Nanobody design against the endoribonuclease YoeB

The target was YoeB, an RNA-cleaving enzyme from Lactobacillaceae. The site was a helical surface and the edge of a neighbouring sheet. All structures were modelled, and the effect of each swap was inferred from the predicted interface rather than measured.

Target sequence: MNNWHVQAVKSARKDLKKARQSNLNRALMEIIDTLRTNPYAQTQSFEKLTPPAAGKYSRRLNSQHRVVYIIDIPSHTVTILSAWSHYE

Starting nanobody: QVQLQESGGGLVQAGGSLRLSCAASGRTYSIVNMGWFRQAPGKEREFVAAVNLLDGSTYYADSVKGRFTISRDNAKNTVFLQMNSLKPEDTAVYYCAGQLLYGFSGDADDYFYWGKGTQVTVSS

Here is the predicted structure of the unmutated complex.
Amino acid sequence: MNNWHVQAVKSARKDLKKARQSNLNRALMEIIDTLRTNPYAQTQSFEKLTPPAAGKYSRRLNSQHRVVYIIDIPSHTVTILSAWSHYE
Amino acid sequence: QVQLQESGGGLVQAGGSLRLSCAASGRTYSIVNMGWFRQAPGKEREFVAAVNLLDGSTYYADSVKGRFTISRDNAKNTVFLQMNSLKPEDTAVYYCAGQLLYGFSGDADDYFYWGKGTQVTVSS
Repeated sequence: MNNWHVQAVKSARKDLKKARQSNLNRALMEIIDTLRTNPYAQTQSFEKLTPPAAGKYSRRLNSQHRVVYIIDIPSHTVTILSAWSHYE
Repeated sequence: QVQLQESGGGLVQAGGSLRLSCAASGRTYSIVNMGWFRQAPGKEREFVAAVNLLDGSTYYADSVKGRFTISRDNAKNTVFLQMNSLKPEDTAVYYCAGQLLYGFSGDADDYFYWGKGTQVTVSS
């Protein structure tokens, strides 16, 4: 089991609260569990975002909203940057 | 997915002591910090104390420092709140809460799991 430290930037906390208090709570919990286990898992519409050099990844909460995050391999840390982002 | 159950509340005289327990069941490995909030009638829920379940770091609200001690069972499924030198102002419903994300927070909005609460009443 790869235990990643999952954290969030301050600006993402309102989005996380919104998702937790909505019908997306279960999807959010599943994404957080996935990020703890394997932030590269090929589930939840996993995607590396453009431009690749920015190192950002996303997973979908539903058809309209996604969780965007970065991965720091040396520290074994995942940082959520946003959690209510529309995917264009 | 996680259930939190508080116990140990009750009526106690000012200056007395009380020990609260919170037992966690289910997918408890998902909880990073476990702690206590309290809510008095007509007031907002406020942070009391928390402990990091991995490294044992503890955090306290200023209003309880030196009087309350949070601890955990080595089995990792139970946290305790030892409340000493109790004051009438400590009267509240005490809620156990679980934080999923890494990094301490005293903000109730950052806690995902909540118990149903246990009443603590401190008489003068």

Numbering runs sequentially along each chain, not by an antibody scheme. The target's site included strand residues His5 to Ala8 and helical residues from Arg13 to Arg36. The starting binder met it mainly through CDR3, with CDR1 alongside. All swaps were in the binder.

1. S105G and Y111I, both in CDR3, were predicted to be harmful relative to the starting design. The original side chains had only grazed target Arg13 and Arg20, respectively. The variant could not be placed reliably on the target, and such light contacts did not explain why.

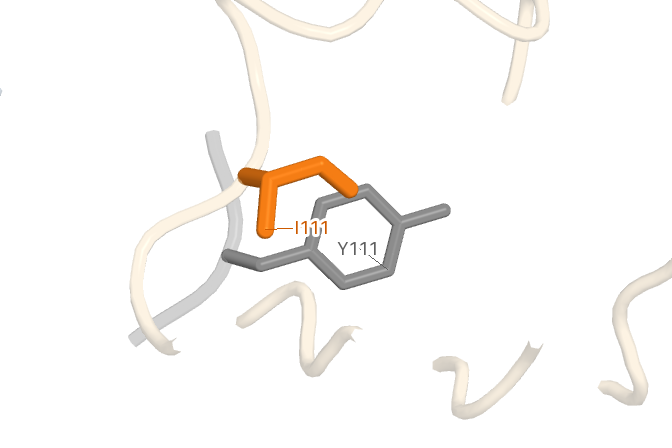
Y111I, with no target residue near enough to draw; close-ups show old side chains in gray, new ones in orange and target residues in blue. Only one of the repeated predictions is pictured each time, with dashes for its possible hydrogen bonds; a bond that most other predictions lack is treated as absent in the text.

2. L100V with Y102S in CDR3 was predicted to be helpful, and both were kept. Val100 retained leucine's contacts with target Met29 and Arg36 and also met Ile32. Ser102 preserved the backbone pairing with target Val6 and added a side-chain hydrogen bond to that backbone. A small hydroxyl plausibly suited the strand edge, though either swap could have driven the gain.

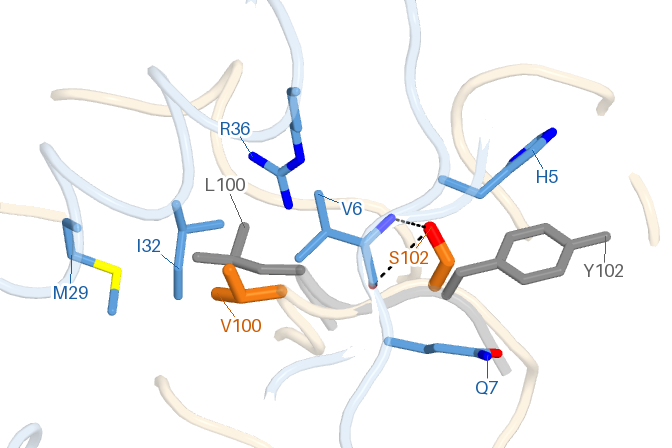
L100V and Y102S with target His5, Val6, Met29, Ile32 and Arg36.

3. Combining S30A in CDR1 with S102K was predicted to be harmful. Ala30 kept the backbone hydrogen bond to target Arg36. Lys102 reached target Gln7 but gave up serine's extra bond to Val6, a possible cost.

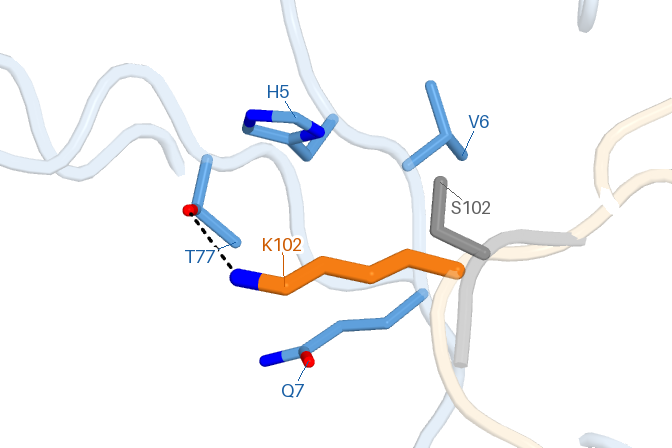
S102K beside target His5, Val6 and Gln7.

4. L54S in CDR2 and F112W in CDR3 were predicted to be helpful and were carried forward. Position 54 had no lasting target contact either way. Like phenylalanine, Trp112 lay against target Arg20, Met29 and Ile32; it lost a backbone hydrogen bond to Arg20 but reached Leu16 and Leu28. The larger ring probably filled this mostly hydrophobic patch better.

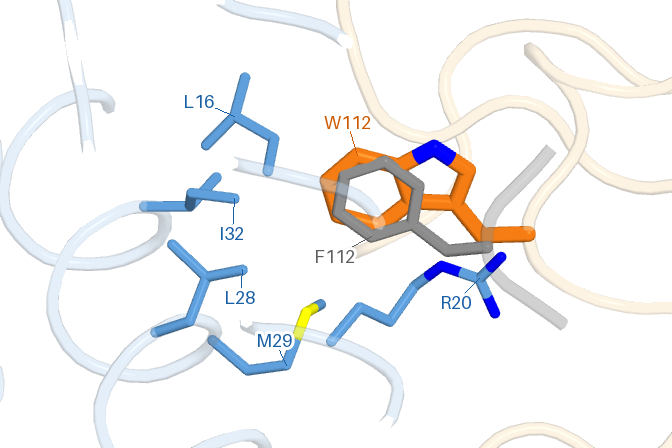
F112W among target Leu16, Arg20, Leu28, Met29 and Ile32.

5. L101W plus W112Y was predicted to be very harmful. Leu101 had rested against target Val6, and Trp112 against the helical patch. No dependable binding arrangement emerged, so crowding at 101 and poorer filling at 112 remained guesses.

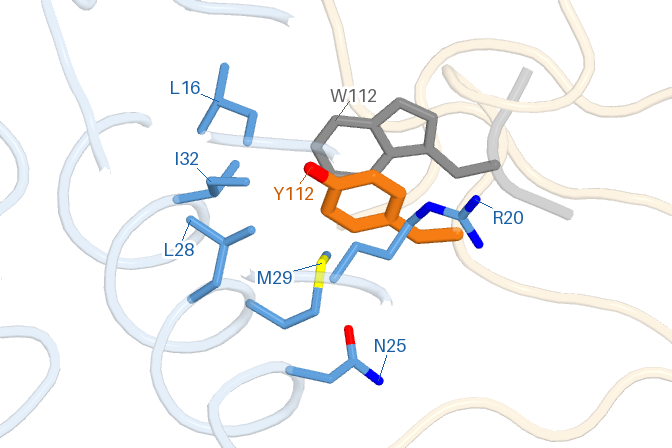
W112Y with target Leu16, Arg20, Leu28, Met29 and Ile32.

6. The CDR3 pair L101Y and D110Y was predicted to be strongly harmful. Tyr101 extended beyond target Val6 to Ala8, Leu16 and Ile32. Tyr110 traded the salt bridge with target Arg13 for packing and hydrogen bonds to the Val9 and Lys10 backbone, while binder Asp107 took over the bridge. Binder Trp112 lost target Ile32, suggesting that the added bulk disturbed the fit.

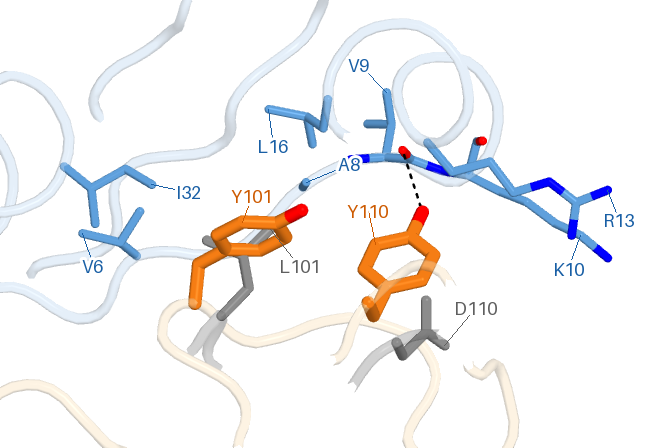
L101Y and D110Y with target Val6, Ala8, Val9, Lys10, Arg13, Leu16 and Ile32.

7. M34V in CDR1, together with W112F, was predicted to be harmful. Position 34 stayed off the target. Phe112 covered most of tryptophan's patch but missed target Leu16, again suggesting that the larger ring fitted better.

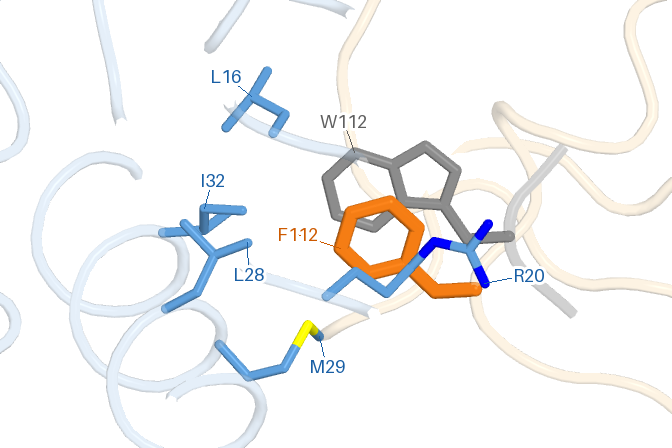
W112F among target Leu16, Arg20, Leu28, Met29 and Ile32.

8. For I31L in CDR1 with W112D, the predicted effect was very harmful. Neither residue at 31 engaged the target. Asp112 formed a salt bridge with target Arg20 but abandoned Leu16, Leu28, Met29 and Ile32. A charge pair apparently could not replace that hydrophobic cover.

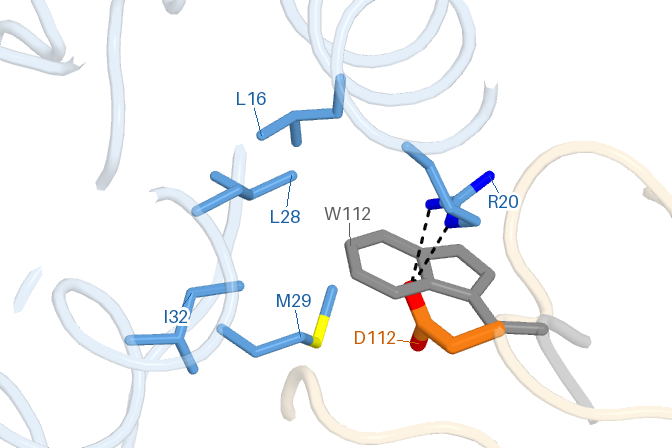
W112D with target Leu16, Arg20, Leu28, Met29 and Ile32.

9. R27T in CDR1 and D110T were predicted to be harmless, bringing no real change, and were not kept. Their salt bridges to target Asp33 and Arg13 disappeared, as did the one from binder Asp109 to target Lys17. Binder Asp107 picked up Arg13, perhaps compensating in part.

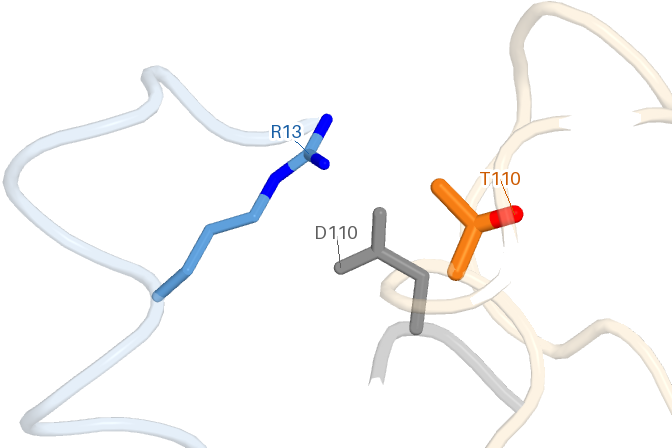
D110T beside target Arg13.

10. R27I with S102T was predicted to be harmful. Ile27 lost the bridge to target Asp33, while Thr102 kept serine's hydrogen bonds to target Val6 and added contact with His5. Since variant 9 had tolerated losing that bridge, the contacts offered no clear explanation.

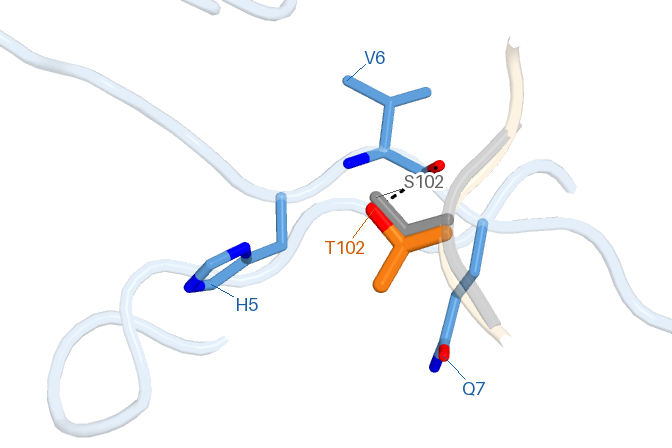
S102T beside target His5, Val6 and Gln7.

11. F104L and Y113D in CDR3 were predicted to be helpful, and this variant became the best design so far. Position 104 made no persistent target contact. Tyr113 had only brushed target Met29, whereas Asp113 formed a salt bridge with Arg20, and binder Leu101 regained target Ile32. Unlike in variant 8, pairing with Arg20 left the tryptophan in place, a plausible reason for the gain.

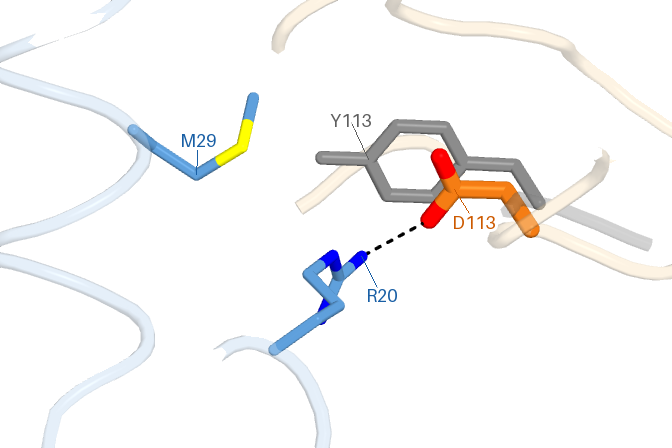
Y113D with target Arg20 and Met29.

12. V32A in CDR1 plus D110H was predicted to be harmful. Position 32 skimmed target Arg36 before and after. His110 lay against target Arg13 and hydrogen-bonded to it, but this largely neutral ring probably complemented the arginine less well than aspartate had.

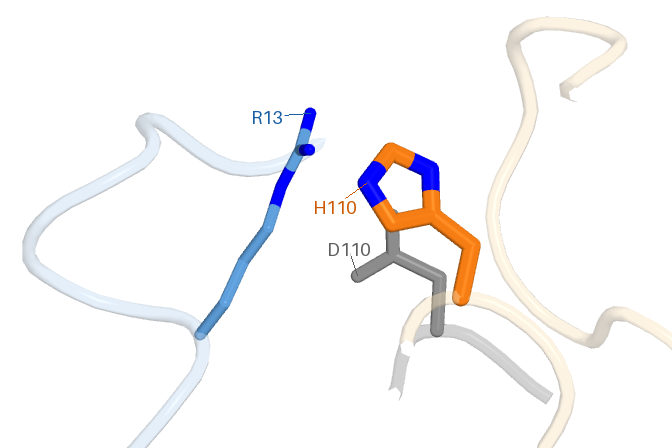
D110H beside target Arg13.

13. Pairing R27K with D110H was also predicted to be harmful. Lys27 lost a faint contact with target Asp33, and His110 again replaced the Arg13 salt bridge with a hydrogen bond. Binder Asp109 also lost its bridge to target Lys17, so weaker charge pairing was a possible cause.

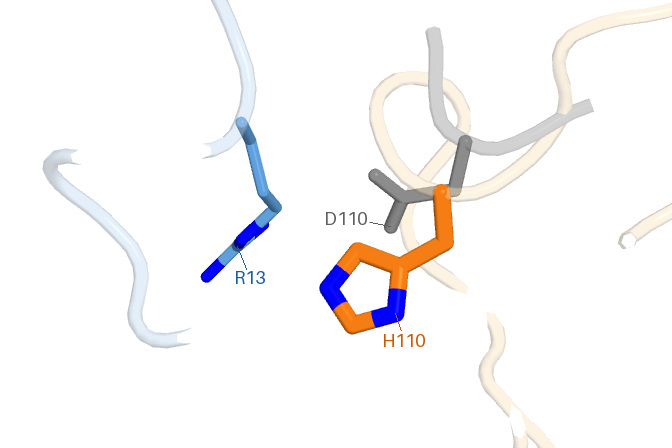
D110H with target Arg13.

14. Q99A and S105T in CDR3 were predicted to be severely harmful. Neither position held a target contact before or after, although binder Leu101 exchanged target Ile32 for Gln7. An effect on loop shape was possible, but the contacts did not establish it.

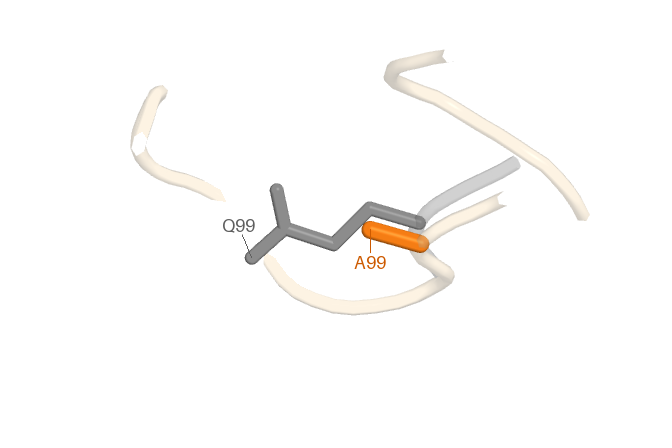
Q99A, with no target residue near enough to draw.

15. The prediction for S105T with D110H was very harmful. His110 behaved as before at target Arg13, and Thr105 made no lasting contact. The drop exceeded those of the other His110 variants, which, with variant 14, suggested that threonine suited this part of the loop poorly.

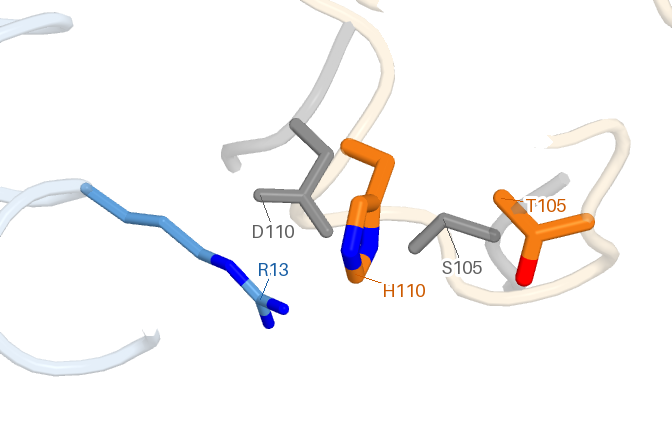
S105T and D110H with target Arg13.

16. Y29E in CDR1 and L101K were predicted to be strongly harmful. Tyr29 had lightly touched target Asp33 and Arg36, while Leu101 had nestled against target Val6 and Ile32. The variant's placement was too uncertain to read contacts from, though burying lysine among hydrophobic residues would be expected to be costly.

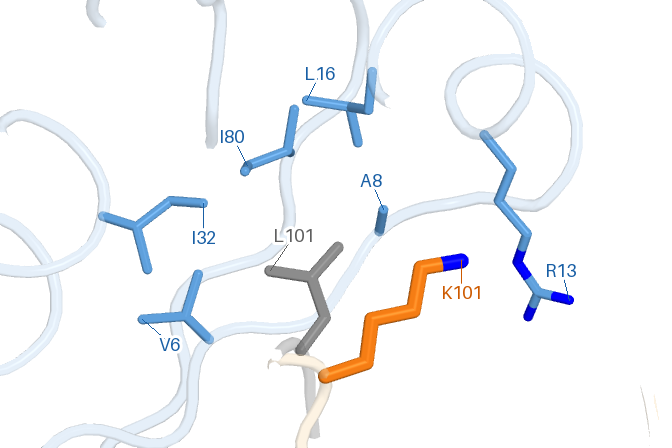
L101K laid onto the earlier design's pose, with target Val6, Ala8, Leu16 and Ile32.

17. R27K combined with W112Y was predicted to be very harmful. Lys27 left target Asp33 and sat near the like-charged target Arg26. Tyr112 touched target Arg20 and Met29 but lost Leu16, Leu28 and Ile32. Both repulsion and poorer hydrophobic cover may have contributed.

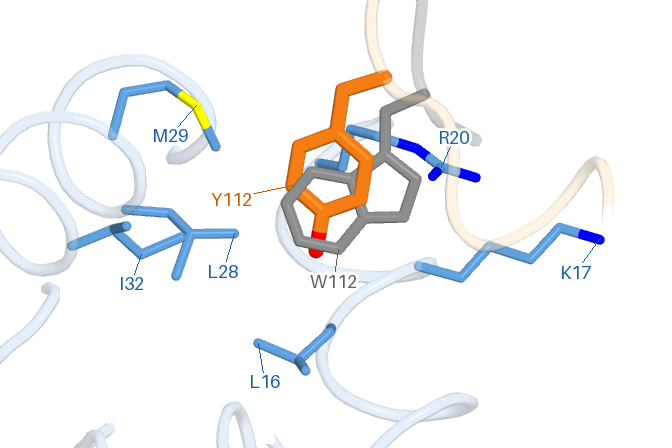
W112Y with target Leu16, Arg20, Leu28, Met29 and Ile32.

The best design overall was variant 11, carrying L54S, L100V, Y102S, F104L, F112W and Y113D. It was predicted to be far better than the start, with moderate confidence in its interface.

Final nanobody: QVQLQESGGGLVQAGGSLRLSCAASGRTYSIVNMGWFRQAPGKEREFVAAVNLSDGSTYYADSVKGRFTISRDNAKNTVFLQMNSLKPEDTAVYYCAGQVLSGLSGDADDYWDWGKGTQVTVSS

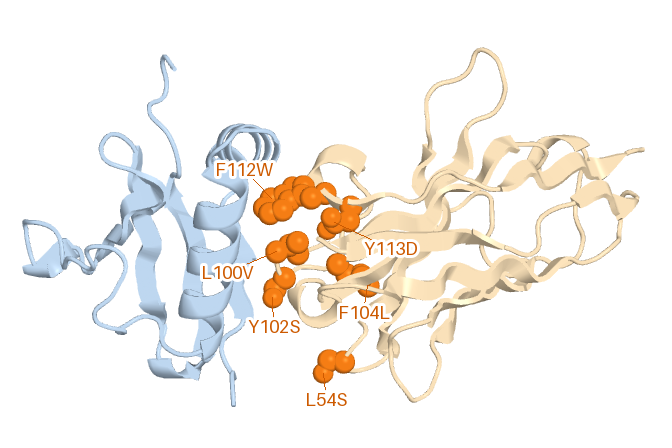
The final complex, with the target pale blue, the binder pale orange and side chains that differ from the start as orange spheres.

Because swaps came in pairs, preferences at single positions remained inferences. The predictions favored a hydrophobic centre in CDR3: Trp112 over target Leu16, Arg20, Leu28 and Ile32, with aliphatic Val100 and Leu101 against target Met29, Ile32 and Val6. A small hydroxyl side chain, Ser102, suited the target's strand edge, and the binder's backbone at 30 and 100 held target Arg36. Around this centre, binder Asp109, Asp110 and Asp113 complemented target Lys17, Arg13 and Arg20, although one variant tolerated threonine at 110. The predictions argued against smaller or charged residues at binder position 112, aromatics or lysine at 101, histidine or tyrosine at 110, and replacing Ser105 despite its lack of steady contact.